How does a nanobody grip a surface where oily side chains lie among charged ones? This site, on a transcription factor zinc-finger domain-containing protein from the Terrabacteria group, mixes both across strands, helices and loops. A binder must cover the first kind while leaving the second with water or a polar partner.

Target: MKATICPKCNSTLESLIFDNIEIDRCRQCAGLWFDSLEAEKLKAIQGSETLDLGDPAVNSRFDRVLQEIKCPKCRGKMLRMLDIDLYTIWYEKCTKCHGVWLDAGEFKRYKQNFRPRGAINRTLSAFRHKSP

Starting nanobody: QVQLQESGGGLVQAGGSLRLSCTTSGFTSSTDIDSWFRQAPGEEREFVGAISYSDGTTDYADSVKGRFTISRDNAKNTFYLQMNSLKTEDTAVYYCARLKIYGDSFLVLVWGQGTQVTVSS

Modelled complex:
């Protein structure tokens, strides 16, 4: 199906292809839409950071705490998610189709999380491995 | 239905100490995590530290390790952030948050309203 309108700024999305994986980027704010598992696949591919036009050192201009959005593909509810490691990465994940939205700069941050400093363990790793 | 409320913020000199409280109410799951974040002016909200509800395991952001300690009093439904050796860069609005583990990431269930901490030189 199609994600055609940016859920943050209402501009149009453009389709991009990298290594036969199609993603969408907002033509105005440069945020990125990934279908299910595509962000994970692209994270492992050298050079994929060029899809992200943002600066990982610059704060997002969107309210990540209070702003709610609908899935740009299926209009489903989006969960506000955190990935905490070298960078704290805020993103939205669709409860229905499992695609994810990253603001400009966040995919570059995402590529740097996981083993960014050799032997340094990820923050909160002990929490993720615990069985209740 | 989970509710969080911070207290204890204020003005303190560099090198000083301050203790923040977060009172919780509502349902708690064994997989829930009580946490502290902070947001300095013009910055994004950043992780400070967390405590597991089930066994009290704690972890902290590198910038505060050794200076900040999280503890919990289950009888009072309250967890704390003890901040020692405060620096001017610790100036921020501090928020408590309840997190839930969701795969390799976290879902933020609820935020508190925030309490201002100002560290003067």
């Amino acid at each position: 199906m199609k994600a055609t309108i940016c859920p943050k700024c209402n501009s149009t999305l453009e389709s991009l292809i990298f290594d036969n994986i199609e993603i969408d980027r907002c033509r105005q704010c440069a945020g990125l839409w990934f279908d299910s598992l595509e962000a994970e696949k692209l994270k492992a591919i050298q050079g994929s950071e060029t899809l992200d036009l943002g600066d990982p050192a610059v704060n997002s201009r969107f309210d990540r705490v209070l702003q709610e959005i609908k899935c740009p593909k299926c209009r489903g509810k989006m969960l506000r998610m955190l990935d905490i490691d070298l960078y704290t990465i805020w993103y939205e994940k669709c409860t229905k189709c499992h695609g994810v939205w990253l603001d400009a700069g966040e995919f570059k941050r995402y590529k740097q999380n996981f083993r960014p400093r050799g032997a340094i363990n990820r923050t909160l790793s002990a929490f993720r491995h615990k069985s209740p | 239905q989970v509710q969080l409320q911070e207290s204890g913020g204020g003005l303190v000199q560099a090198g000083g100490s301050l203790r923040l409280s977060c009172t919780t109410s509502g349902f708690t799951s064994s997989t829930d995590i009580d946490s502290w974040f902070r947001q300095a002016p013009g910055e994004e909200r950043e992780f400070v530290g967390a405590i597991s509800y089930s066994d009290g395991t704690t972890d902290y952001a590198d910038s505060v390790k050794g200076r900040f300690t999280i503890s919990r009093d289950n009888a009072k439904n309250t967890f704390y952030l003890q901040m020692n050796s405060l620096k001017t860069e610790d100036t921020a609005v501090y928020y408590c948050a309840r997190l839930k583990i969701y795969g390799d990431s976290f879902l933020v269930l609820v935020w508190g309203q925030g309490t201002q901490v100002t560290v003067s030189s």

All structures and outcomes here are computed predictions rather than measurements, and real binding may differ. Residues are numbered sequentially along each chain, not by an antibody scheme.

At the start, the binder's CDR3 loop lies along the target strand carrying M81 and L82. CDR1 and CDR2 gather around target F127, while framework residues reach target R64, V65 and W90. Each mutant is made from, and compared with, the best design so far, called the template.

## Serine 105

What happens when S105M puts a longer, nonpolar side chain in CDR3? The mutant ranks far lower. Serine rests against target Y91 and hydrogen-bonds to it, whereas the mutant cannot be reliably placed. The lost hydroxyl or added bulk may be responsible.

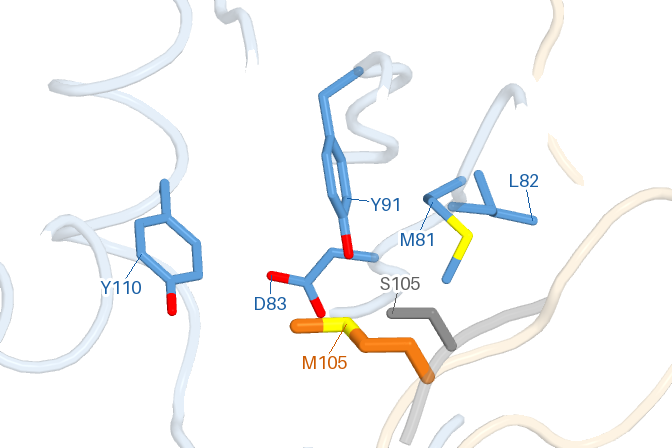
S105M near target D83 and Y91, with the old side chain gray, the new one orange and target residues blue. Each close-up shows one of several predicted models, with close polar atoms joined by dashes; the text counts only contacts that most of the models share.

## Bigger rings in CDR3

How do Y102W, S105F and L107Q fare together? They rank far lower, with no dependable binding arrangement. In the template, Y102 and L107 both touch target M81, and L107 also reaches target L79. Glutamine may suit that oily patch poorly, but serine's hydroxyl is gone again too, so the cause stays open.

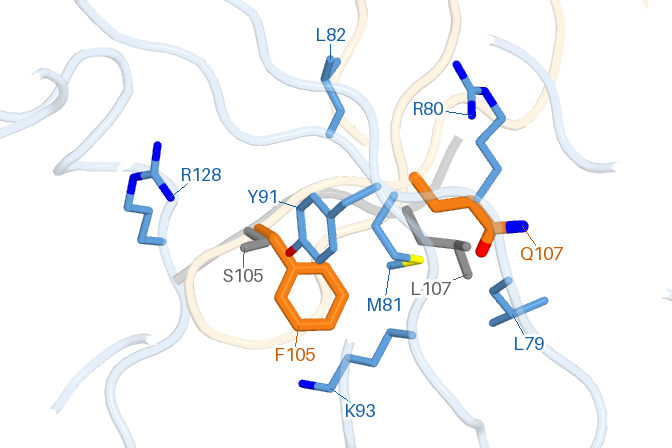
S105F and L107Q beside target L79, M81 and Y91.

## Positions 52 and 102

What about S52L with Y102D? This pair ranks far below the template, and its position on the target is uncertain. Binder S52 normally meets target F127, and Y102 lies against target M81. A short carboxylate is plausibly a poor partner for methionine, though leucine could also crowd F127.

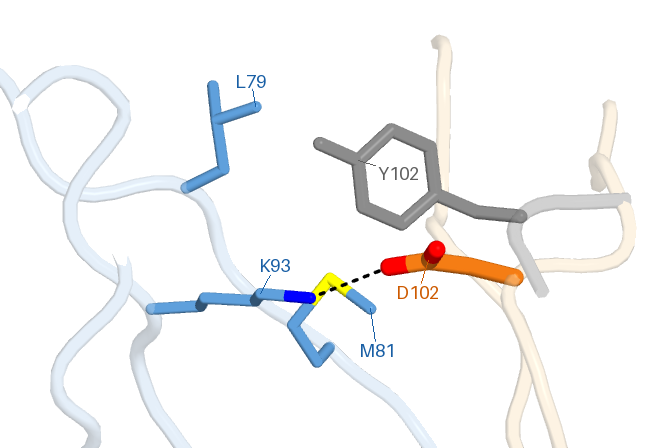
Y102D near target L79, M81 and K93.

## Positions 101 and 106

Where do I101D and F106I leave the design? Far lower in rank, without a credible docking. I101 only grazes target F127, but F106 contacts target I84, L124 and R128 while its backbone pairs with target L82. Isoleucine may fail to fill the ring's space, although the new charge could also contribute.

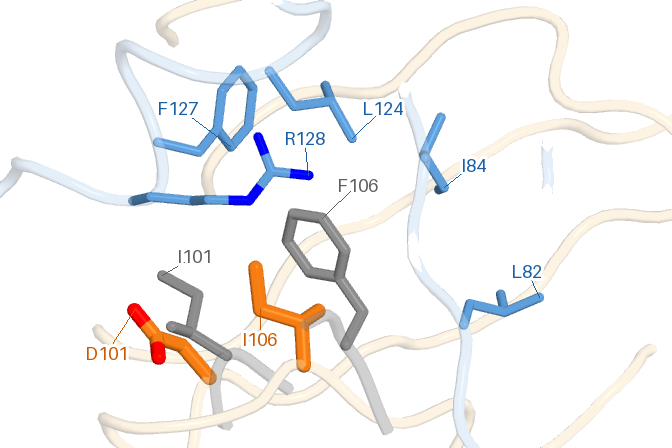
F106I and I101D, overlaid on the earlier design's pose, near target L82, L124 and F127.

## Positions 59 and 108

Do D59N and V108L, both conservative changes, move the ranking? Yes, the mutant ranks higher and becomes the template. Binder residue 59 trades a hydrogen bond to the backbone of target L124 for one to T123, and now touches A126 and F127. Residue 108 shifts from target L82 to R80, pairing with it backbone to backbone. Elsewhere, binder F47 loses target L124, and binder D104 and F106 lose target R128. Neither change can claim the gain alone.

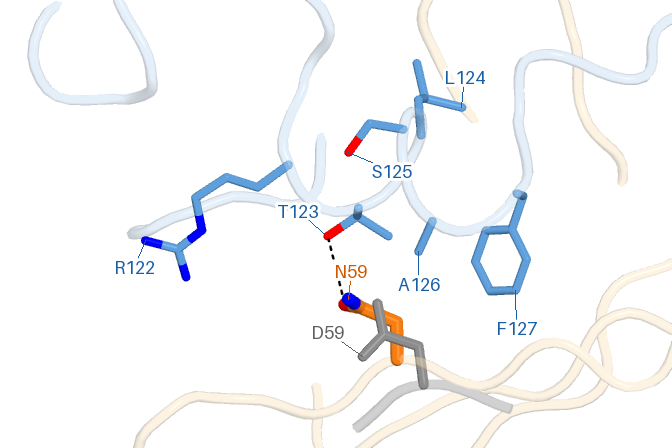
D59N beside target T123, L124, A126 and F127.

## A change in each loop

What follows from combining T31N, N59D and L107I? The design ranks higher, and all three join L108 in the template. D59 regains its hydrogen bond to the backbone of target L124, and binder T57 and D104 hydrogen-bond again to target K130 and R128, respectively. I107 keeps target M81 but leaves L79, while residue 31 still only brushes the target's tail. These contacts cannot tell us which change matters.

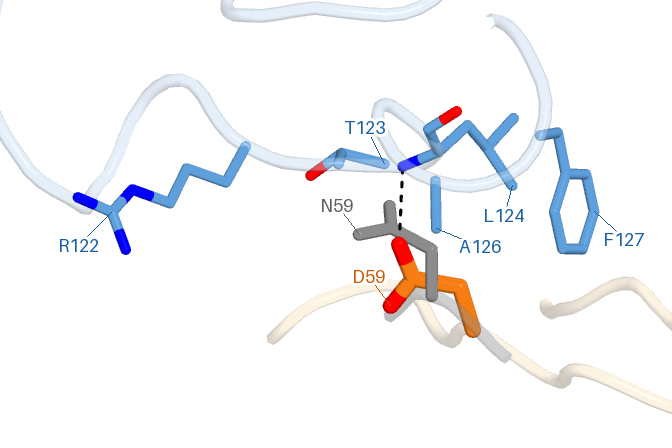
N59D beside target T123, L124 and F127.

## Isomers at 107

Does I107L, which merely moves a branch point, make a difference? It ranks lower, so isoleucine stays. Leucine touches target L79 instead of M81, binder R45 loses target V65, and D59 loses its hydrogen bond to target L124. Branching near the backbone may help seat CDR3, with effects across the interface.

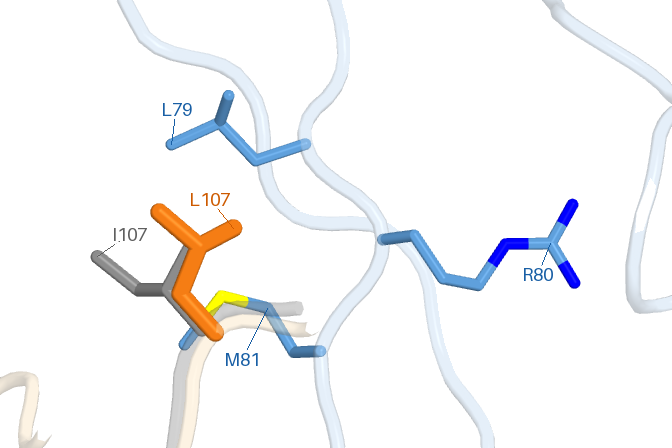
I107L against target L79, R80 and M81.

## Positions 51, 106 and 107

How does the template respond to I51P, F106L and I107M? The mutant ranks far lower, and no trustworthy complex emerges. It gives up the ring that meets target L124 and R128, and the isoleucine on target M81. I51 hardly reaches target F127, but proline could distort the binder's own backbone, so all three are suspects.

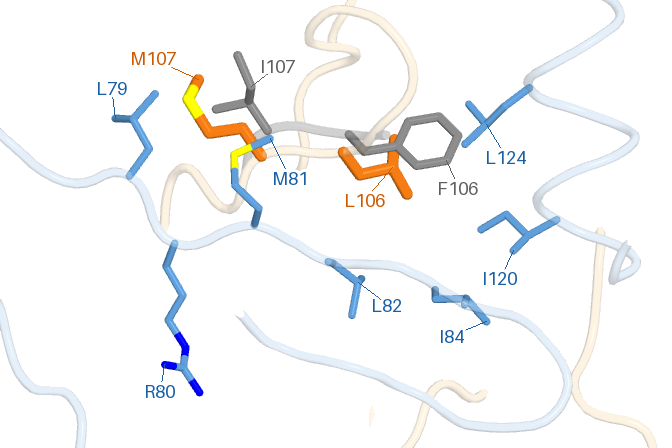
F106L and I107M near target M81, L82 and L124.

## Neighbors 107 and 108

What if I107L and L108V restore both starting residues? The result ranks lower. L107 touches target L79 as well as M81. V108 keeps the backbone bond to target R80 but leans on L82 instead of R80 and W90, so that bond does not require leucine. Since I107L alone also ranks lower, valine's own effect is unresolved.

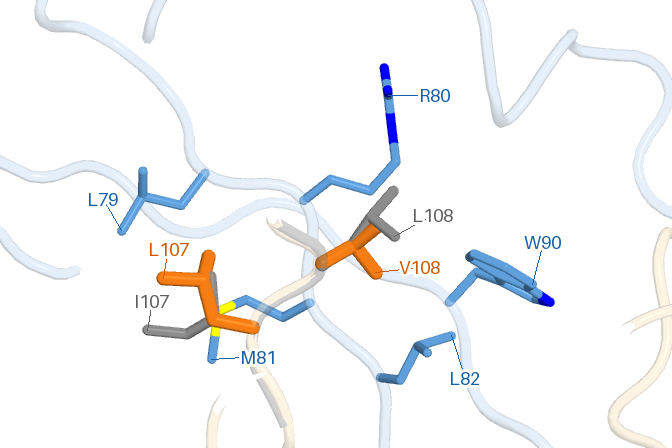
L108V and I107L among target L79, R80, M81, L82 and W90.

## Positions 50, 99 and 104

What do A50V, L99Y and D104L do together? They send the ranking far lower and leave the binder's placement unresolved. In the template, A50 meets target F127, L99 meets target L82, and D104 has a backbone hydrogen bond with target R128. Larger side chains at 50 or 99 may overfill spaces that are already snug.

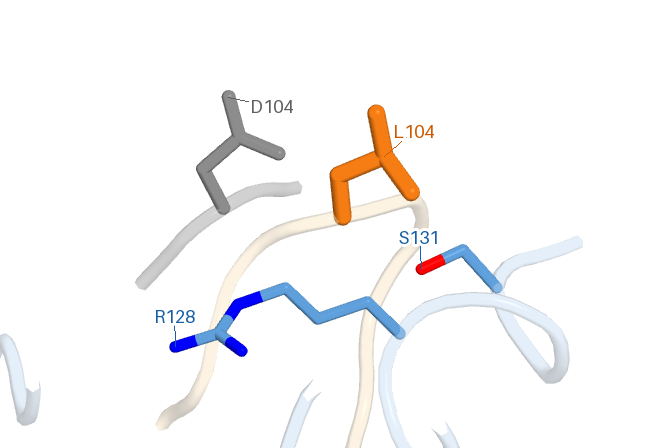
D104L, overlaid on the earlier design's pose, near target R128 and S131.

## Lysine in CDR1

How does I33K compare with the template? It ranks far lower. Lysine still touches target F127, as isoleucine does, yet binder E44 loses its salt bridge to target R64, and binder R45 and F47 lose target V65 and L124. A charge beside the nonpolar ring may shift the whole nanobody.

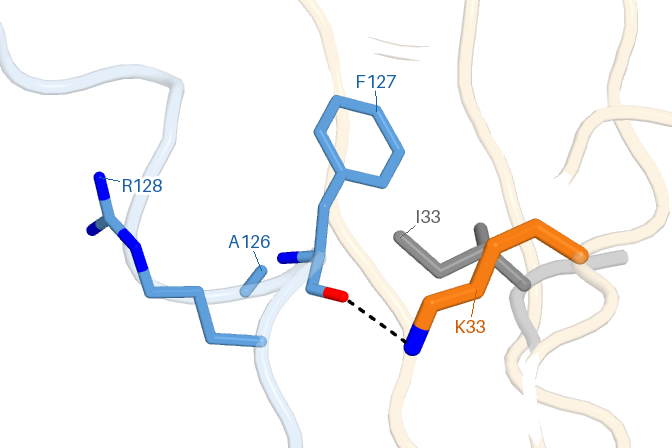
I33K beside target A126, F127 and R128.

## Positions 58 and 106

And T58I paired with F106I? This mutant ranks far lower, with no convincing fit. T58 has only a glancing contact with target F127, whereas F106 lies against target L124 and R128. Every mutant lacking this ring has fallen sharply, which suggests that it matters, though it is never changed alone.

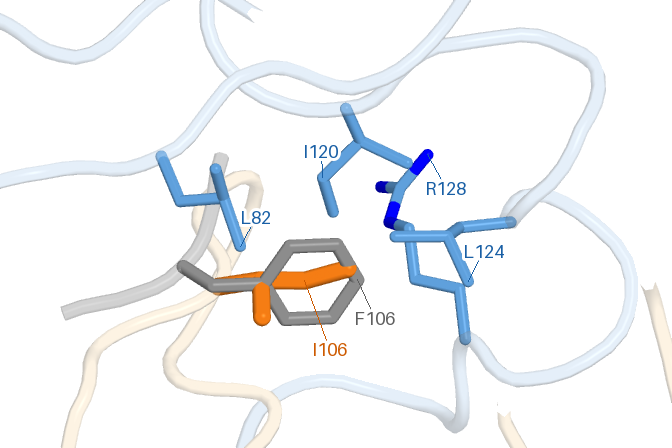
F106I near target L82, I120, L124 and R128.

## Acid to amide at 104

What does D104Q do by itself? It ranks higher and is carried forward. The backbone hydrogen bond with target R128 gives way to contact with target F114, and binder Y102 settles against target K93. The gain comes despite binder T57 losing its bond to target K130 and L99 leaving target L82. A longer, neutral side chain probably suits an aromatic neighbor better than a carboxylate does.

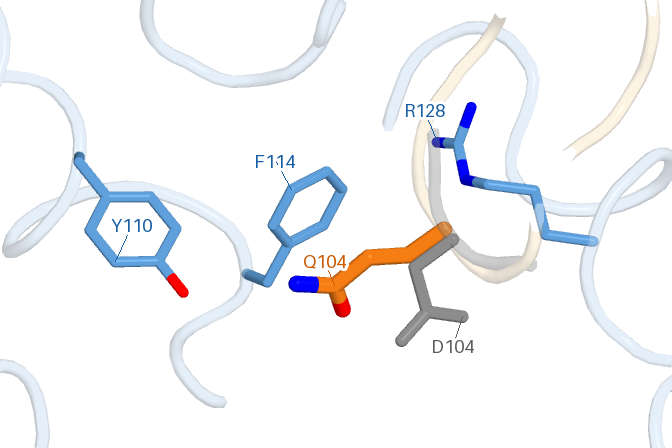
D104Q near target Y110, F114 and R128.

## Smaller side chains at 102 and 108

Where does a mutant with Y102L and L108V rank? Far below the template. L102 keeps target M81 but loses tyrosine's contact and hydrogen bond with target K93. V108 keeps target W90 but loses R80, backbone bond included. Either loss could explain the fall. Binder E43, R45 and F106 all gain contacts, a reminder that new contacts need not mean a better design.

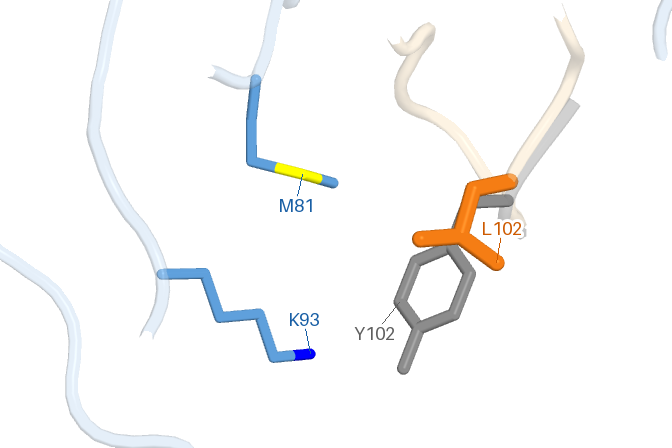
Y102L beside target M81 and K93.

## Positions 51, 55 and 102

What comes of I51L, D55G and Y102I? The combination ranks far lower, with no well-defined binding mode. I51 is marginal to the interface, but glycine removes the carboxylate that pairs with target K130, and isoleucine lacks tyrosine's ring and hydroxyl for target M81 and K93. Leaving either lysine without its partner may be costly.

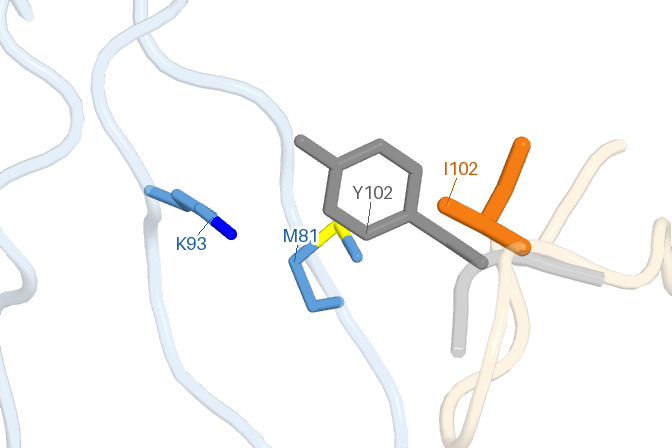
Y102I beside target M81 and K93.

## What the target asks for

The best design carries T31N, D104Q, L107I and V108L. It ranks far higher than the start, with a moderately confident predicted interface.

Its sequence: QVQLQESGGGLVQAGGSLRLSCTTSGFTSSNDIDSWFRQAPGEEREFVGAISYSDGTTDYADSVKGRFTISRDNAKNTFYLQMNSLKTEDTAVYYCARLKIYGQSFILLVWGQGTQVTVSS

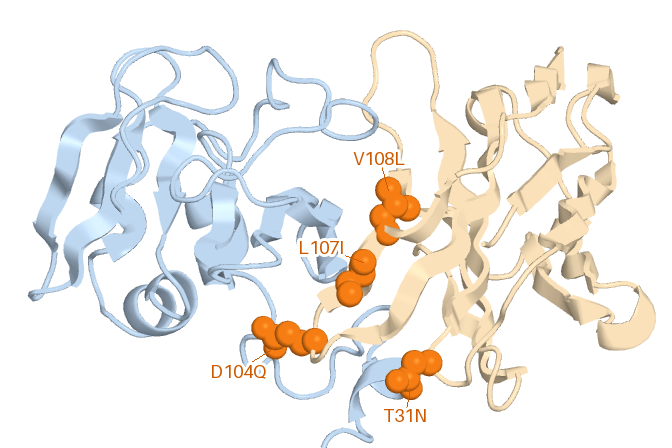
The final complex, with the target pale blue, the binder pale orange and the side chains changed by T31N, D104Q, L107I and V108L as orange spheres.

The predictions favor a CDR3 whose backbone pairs with target R80 and L82. Single changes support a small, polar serine at 105 near target D83 and Y91, isoleucine over leucine at 107 against M81, and glutamine over aspartate at 104 beside F114. Binder Y102, F106 and L108 also appear favored, though only from combined changes.

Around target F127, the preferred design keeps uncharged binder residues, including nonpolar I33 and small A50 and S52. Framework aromatics F37, F47 and W111 cover oily surface, while binder E44 and D55 pair with target R64 and K130. The predictions argue against lysine at 33, bulky nonpolar residues at 105 and, less directly, giving up the rings at 102 and 106.